# Side-chain changes in an antibody against a Bacteroidota HMA domain

A lone tryptophan sits in a strand of the target, an HMA domain-containing protein from Bacteroidota. Around it, the binding site mixes isoleucines with basic side chains and runs into a loop rich in aspartate. The binder is an antibody Fv, with chains VH and VL.

Target sequence: MDILVFKTSVTQAQQVSKVKTLLTSIPAVIKWNFDLDDPDNILRVIADQLSPRQVESVLQTAGFSCQELDD

Starting design: VH: QVQLVQSGAEVKKPGASVKVSCKASGYTFKYHYIHWVRQAPGQGLEWMGRIRTSSGYTKYAPRLQDRVTMTRDTSTSTVYMELSSLRSEDTAVYYCARLPFARALLDYWGQGTTVTVSS VL: DVVMTQSPLSLPVTLGQPASISCKSSQSLLDVNGNWYLNWFQQRPGQSPRRLIYEASNRLSGVPDRFSGSGSGTDFTLKISRVEAEDVGVYYCMQLKQGLITFGQGTRLEIK

Structure prediction before any mutation:
């Protein structure tokens, strides 16, 4: 079980609802959380054997930027 | 194994500042917020603020925002909390904590740092 | 700010009897993620706080099933179905709406 953390362009509750539908369709996703009070609109995903690229692709296809945090 | 190890006890006079360190190990430092929570003797818990360790972005409790500063050093995986213009009411045990949002992730607390402010 | 009010502040209980702690918030604790921003913590004497319940009703791993959380909106409850000696300590509700954390005042549970 891994924690994946992303910067996103998701800024509003309506957008979170749209992204919720997309994230819940990924079988490996266990839990997720947006922190929109963070200036980078942080998305955290708890998953079992999930590539961060899959999360990025799903959000990007929906029209949101999404990039895994660099160190 | 995840650990948060804090600096030792401090005795300060009113008007001084204190800086408490919290060294993290056993996990990916940049992925988590570190929170600071204090507890005055015989009193409840008071949240002071948090820092996102990847960027250094902070959010402070409004009651303390004029006196508290949190920083981090990613090269040493250490977070710092500095409280200025100390008063006797600031006498407390200060905790750093990693408080994740989901049941699959455990909370981790530092051992606490006692700060005593006395004239 | 969100104000968190716990009751009672002192809770003497006979071993084996139920206990109930109320936590009320000044605002709804529904988050943008569809979850309740309400947690319950236990602090045993001389120890750091320990989370028992997250998102109002979800018990953390290793927390006995005699602990249960319920509630929604602004009204939340922690229940202990049968109090044991190890349950002595102070219980806090905690909210984290809008990136701000507020603890309730704490409820001191003691065996009478």
């Amino acid at each position: 079980m891994d924690i994946l953390v992303f910067k996103t362009s998701v800024t509003q509750a309506q957008q979170v609802s749209k992204v919720k539908t997309l994230l819940t369709s990924i079988p490996a996703v266990i839990k997720w959380n947006f922190d929109l009070d963070d200036p980078d609109n942080i998305l955290r995903v708890i998953a079992d054997q999930l590539s961060p690229r899959q999360v990025e692709s799903v959000l990007q296809t929906a029209g949101f930027s999404c990039q895994e945090l660099d160190d | 194994q995840v650990q948060l190890v804090q600096s030792g006890a401090e005795v300060k006079k009113p008007g001084a500042s204190v800086k408490v360190s919290c060294k993290a190990s056993g996990y990916t430092f940049k992925y988590h917020y570190i929170h600071w929570v204090r507890q005055a003797p015989g009193q409840g818990l008071e949240w002071m603020g948090r820092i996102r360790t990847s960027s250094g972005y902070t959010k402070y409790a409004p009651r303390l925002q004029d006196r508290v500063t949190m920083t981090r050093d990613t090269s040493t995986s250490t977070v710092y909390m500095e409280l200025s213009s100390l008063r006797s009411e600031d006498t407390a045990v200060y905790y750093c904590a990693r408080l994740p949002f989901a049941r699959a992730l455990l909370d981790y607390w530092g051992q606490g740092t006692t700060v005593t402010v006395s004239s | 700010d969100v104000v968190m009010t716990q009751s009672p502040l002192s809770l003497p209980v006979t071993l084996g009897q139920p206990a109930s702690i109320s936590c009320k918030s000044s605002q709804s604790l529904l988050d943008v993620n569809g979850n309740w921003y309400l947690n319950w913590f236990q602090q045993r004497p001389g120890q750091s706080p320990r989370r028992l319940i997250y998102e109002a009703s979800n018990r953390l791993s290793g927390v006995p099933d005699r602990f249960s959380g319920s509630g929604s909106g602004t009204d939340f409850t922690l229940k202990i179905s049968r109090v044991e000696a190890e349950d002595v300590g102070v219980y806090y509700c905690m909210q984290l709406k809008q990136g701000l954390i507020t603890f309730g005042q704490g409820t001191r549970l003691e065996i009478k």

Every structure here is predicted, and every binding outcome is inferred from those models without any measurement. Numbering is sequential along each chain. Each mutant is made from and compared with the reference, the best design so far.

## VH A104P

With VH A104P, the binder likely ranks far above the starting reference. Alanine at this CDR-H3 position touches target M1. Proline keeps that contact and reaches target I46, while nearby VH F101 gains contact with target K31. The ring plausibly adds nonpolar surface and steadies the loop. The change is carried forward.

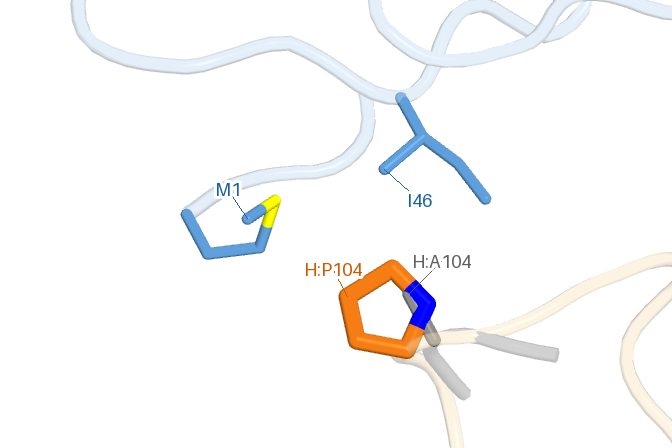
VH A104P beside target M1 and I46, with the old side chain gray, the new one orange and target residues blue. Throughout, dashed lines are the polar contacts of just the one model drawn; the description keeps to bonds found in a majority of the models.

## VH T53P

The change is VH T53P, and the predicted hold on the target is tighter. Neither residue at this CDR-H2 position touches the target consistently, and VL N33 loses contact with target W32, so contacts do not explain the gain. Proline may restrain the backbone beside VH R52, which pairs with target D38 and D40. This mutant becomes the reference.

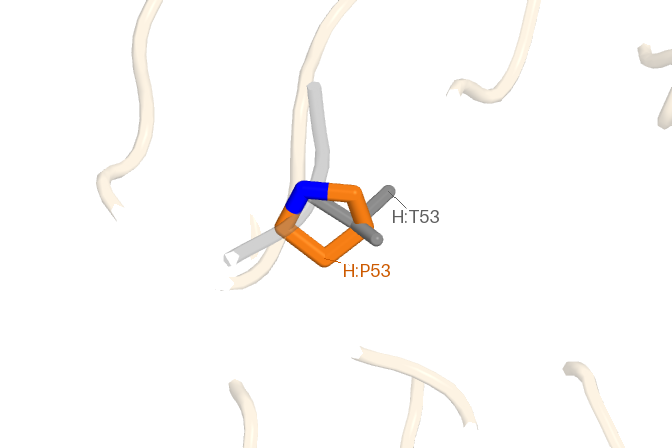
VH T53P, with no target residue near enough to draw.

## VH Y31L

VH Y31L has no appreciable effect on predicted binding. The CDR-H1 tyrosine lies against target V5 and L69, whereas leucine lies against target I3 and V5. One hydrophobic contact appears to compensate for another, suggesting that the aromatic ring is dispensable. The reference keeps tyrosine.

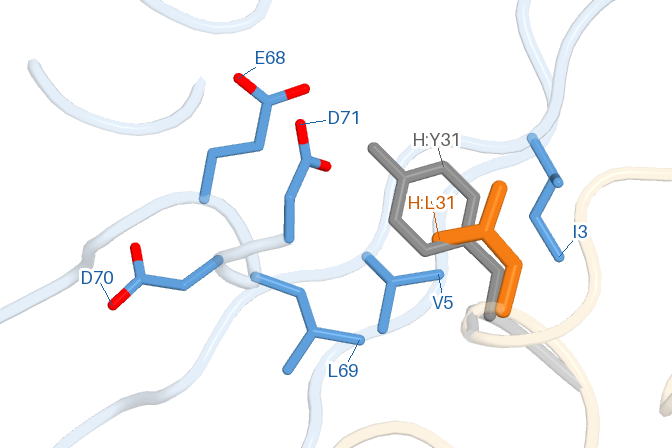
VH Y31L with target I3, V5 and E68 through D71.

## VH F101Y

With VH F101Y, the binder is expected to fall far below the reference. This CDR-H3 phenylalanine nestles among target I3, K31, W32, N33, R44 and I46. Tyrosine loses target I3, K31 and I46, and VH H32 also parts from target I3, although VL N33 regains target W32.

Tyrosine adds only a hydroxyl, but burying that group is costly without room and a hydrogen-bond partner. It probably forces the ring out of a close fit. Phenylalanine stays.

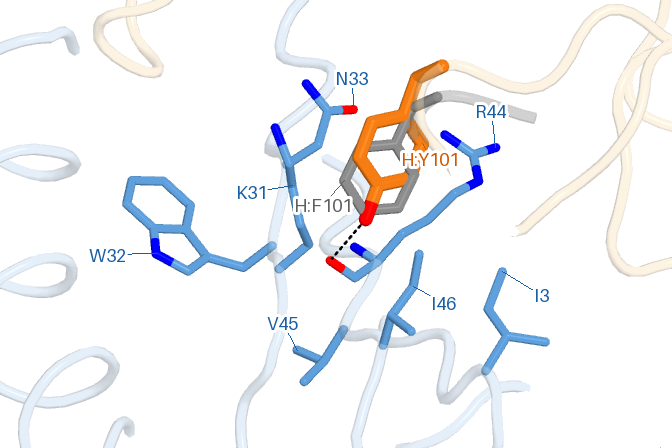
VH F101Y among target I3, K31, W32, N33, R44 and I46.

## VH R50D

The change to VH R50D loosens the modelled hold. Arginine in CDR-H2 forms a salt bridge with target D35, while aspartate makes no lasting target contact. The likely cost is the loss of a complementary charge beside an acidic stretch. The change is set aside.

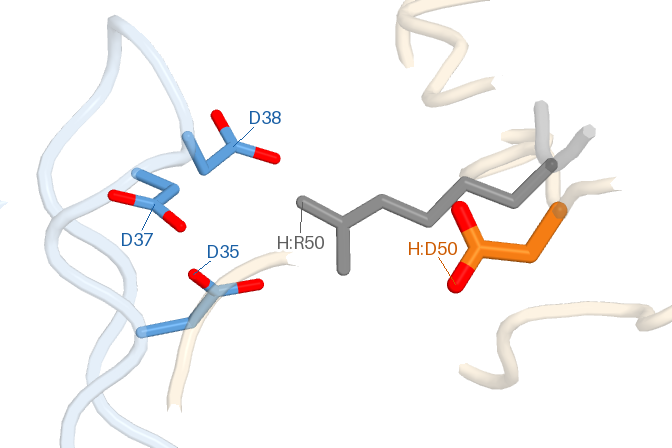
VH R50D near target D35, D37 and D38.

## VH R50G

VH R50G greatly weakens predicted binding. The bridge to target D35 again disappears, and other loops suffer: VH Y31 loses target L69, VH H32 loses target I3, and VH F101 loses target K31. A new hydrogen bond from the VL Q98 backbone to target D37 does not compensate.

Since neutral glycine fares worse than aspartate, charge alone cannot explain both mutants. A side chain here may also support the surrounding loops. Arginine is retained.

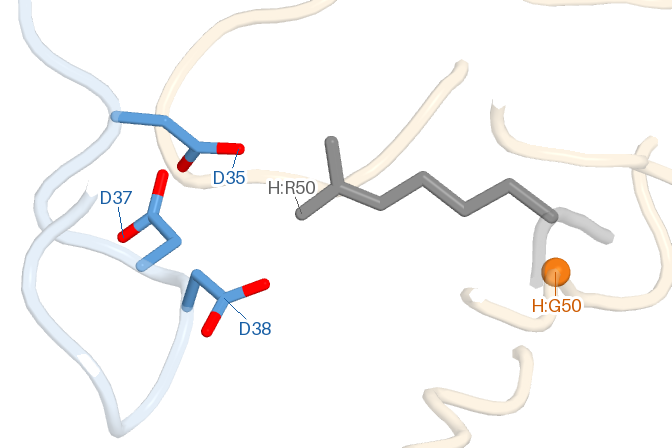
VH R50G near target D35, D37 and D38.

## VL V32D

With VL V32D, the binder likely ranks below the reference. Valine in CDR-L1 rests on target A13 and L36, but aspartate only grazes A13. Its neighbour VL N33 lets go of target N33 and F34, including a backbone hydrogen bond, and meets target W32 instead. VH Y31 gains a hydrogen bond to target E68. A charge facing the nonpolar patch plausibly displaces CDR-L1, and the reference keeps valine.

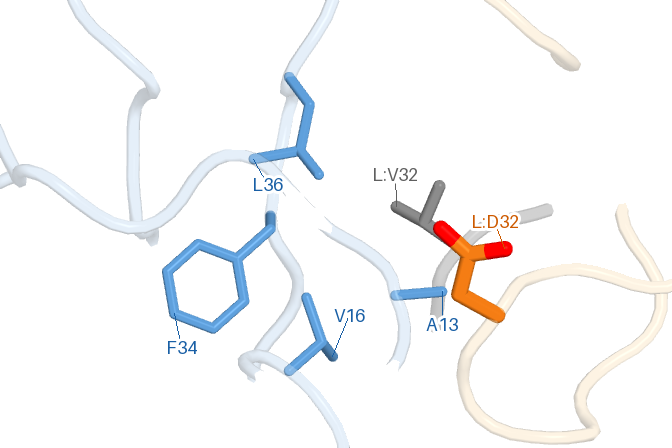
VL V32D with target A13, V16, F34 and L36.

## VL G99V

The change is VL G99V, and the computed hold is much looser. In the reference, the backbone of this CDR-L3 glycine hydrogen-bonds to target D37. Valine merely presses against that aspartate. VH F101 also loses target K31, while VL N33 gains target W32 and VL Y37 bonds to target N33. A branched side chain probably obstructs the close backbone approach that glycine allows. Glycine stays.

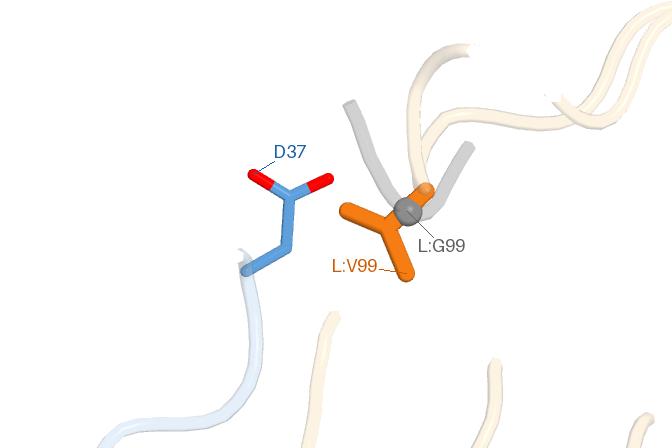
VL G99V beside target D37.

## VH Y31K

VH Y31K improves predicted binding. Lysine gives up tyrosine's contact with target L69 but keeps V5 and adds I3. It also forms a salt bridge with target D2 and a hydrogen bond to the backbone of target I3. Leucine reaches the same hydrophobic residues without benefit, so the polar interactions are the likely source of the gain. This mutant becomes the reference.

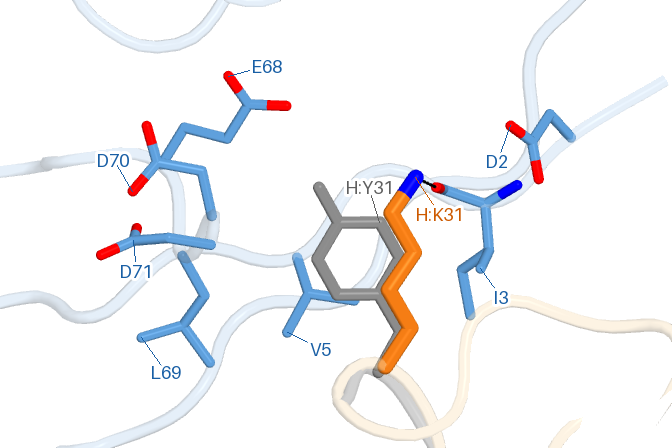
VH Y31K with target D2, I3, V5 and E68 through D71.

## VL K97L

With VL K97L, the binder likely ranks alongside the reference. Neither lysine nor leucine at this CDR-L3 position makes a persistent target contact, which may be why removing the charge matters little. The change is not carried forward.

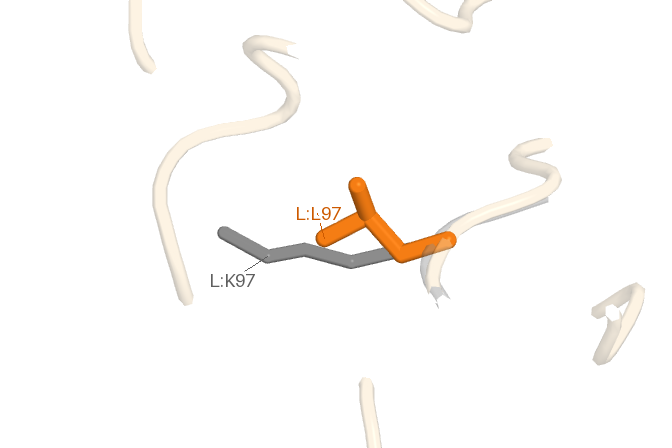
VL K97L, with no target residue near enough to draw.

## VH H32E

The change to VH H32E gives a looser predicted hold. Histidine in CDR-H1 touches target I3, whereas glutamate forms a salt bridge with target R44. The VH K31 backbone also bonds to target R44, and VH Y33 gains packing against target D38 and R44.

However, VH K31 loses its bridge to target D2 and its packing against target I3, and VH R52 packs less against target D40. The new ion pair seems to pull the loop from a better arrangement. Histidine is retained.

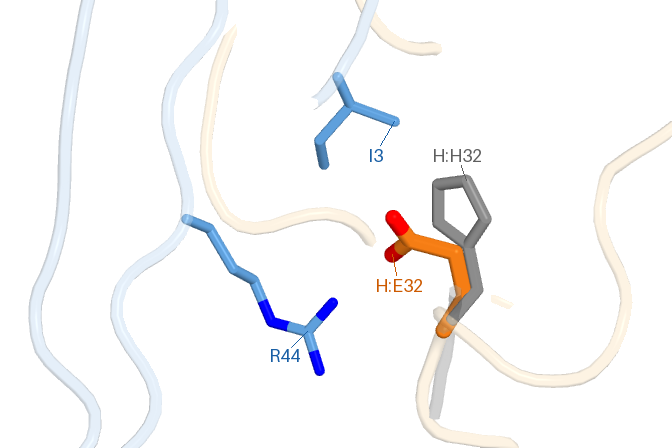
VH H32E with target I3 and R44.

## VH F101W

VH F101W weakens modelled binding. Tryptophan keeps most of phenylalanine's partners but exchanges target I3 for V45. In CDR-H1, VH K31 loses its bridge to target D2 and VH H32 loses target I3, although the VL Q98 backbone gains a bond to target D37. The larger ring appears to fit at the expense of a neighbouring loop. The reference is unchanged.

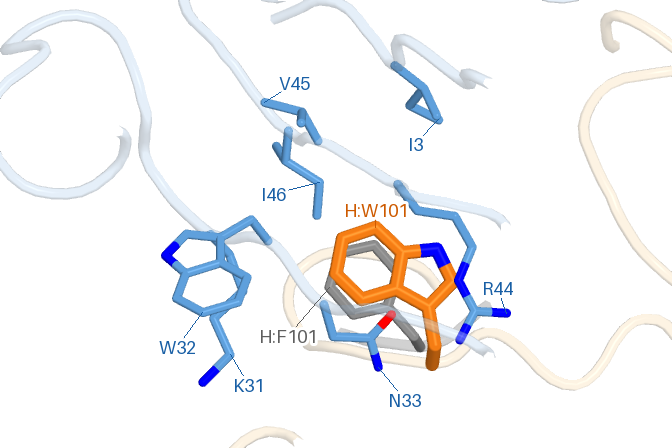
VH F101W among target I3, K31 through N33 and R44 through I46.

## VL Y37N

With VL Y37N, the binder is expected to rank about level with the reference. This framework tyrosine only brushes target F34, and asparagine has no stable target contact, so there is apparently little to lose. Tyrosine stays.

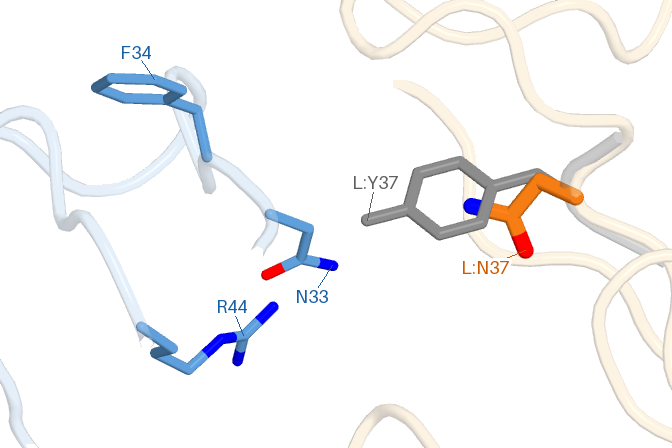
VL Y37N near target N33, F34 and R44.

## VL N33I

The change is VL N33I, and the computed hold is looser. The CDR-L1 asparagine lies against target N33 and F34 and hydrogen-bonds to the F34 backbone. Isoleucine instead meets target K20 and W32, bonding to K20 through its own backbone.

Elsewhere, VL V32 loses target L36, and the hydrogen bonds from VL G99 to target D37 and from VH K30 to target D71 disappear. The asparagine amide may therefore help position the whole binder. It is retained.

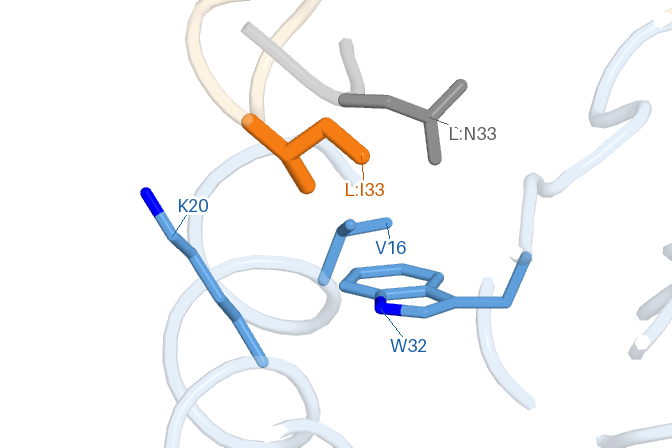
VL N33I with target V16, K20 and W32, the old binder superimposed on the new pose.

## VH F101Y in the Y31K background

VH F101Y greatly weakens predicted binding in this background too. Tyrosine keeps only target N33 and R44, losing I3, K31, W32 and I46. Since the bulkier tryptophan costs less, the hydroxyl's polarity or its placement at the ring tip probably matters more than overall size. Phenylalanine stays.

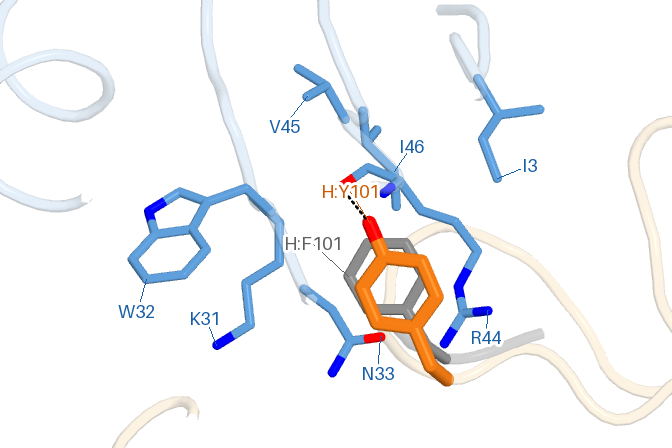
VH F101Y among target I3, K31, W32, N33, R44 and I46.

## What the target wants from a binder

The best design combines VH A104P, T53P and Y31K. It is predicted to bind far better than the start, and its interface is modelled with confidence.

Final design: VH: QVQLVQSGAEVKKPGASVKVSCKASGYTFKKHYIHWVRQAPGQGLEWMGRIRPSSGYTKYAPRLQDRVTMTRDTSTSTVYMELSSLRSEDTAVYYCARLPFARPLLDYWGQGTTVTVSS VL: DVVMTQSPLSLPVTLGQPASISCKSSQSLLDVNGNWYLNWFQQRPGQSPRRLIYEASNRLSGVPDRFSGSGSGTDFTLKISRVEAEDVGVYYCMQLKQGLITFGQGTRLEIK

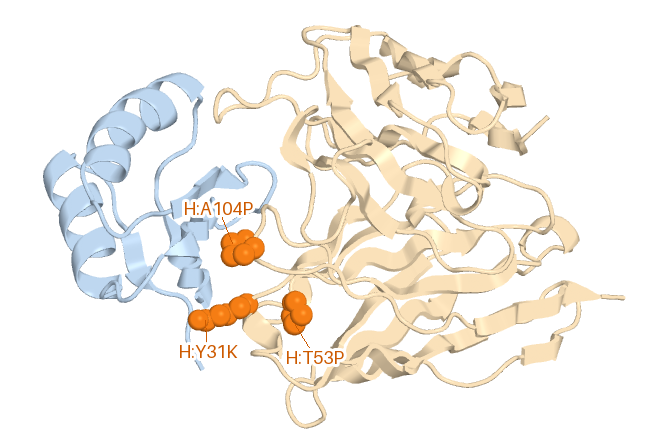
The final complex, with the target pale blue, the binder pale orange and the side chains from VH Y31K, T53P and A104P as orange spheres.

On the target's strands, the predictions favor a closely fitted, nonpolar CDR-H3: phenylalanine at VH 101, proline at VH 104 against target M1 and I46, and the untested VH L105 alongside. Proline is also favored at VH 53, perhaps for loop shape.

Opposite the target's aspartates, they favor positive side chains, with VH R50 meeting D35 and VH K31 meeting D2. VH R52 and Y33 add polar bonds to the acidic stretch, though neither is varied. In VL, the models prefer nonpolar valine at 32, hydrogen-bonding asparagine at 33 and glycine at 99, while 37 and 97 tolerate the changes tried.

The predictions argue against a hydroxyl or larger ring at VH 101, removal of VH R50, acidic residues at VH 32 or VL 32, and branched hydrophobic residues at VL 33 or VL 99. They favor new contacts that leave the neighbouring loops' main interactions intact.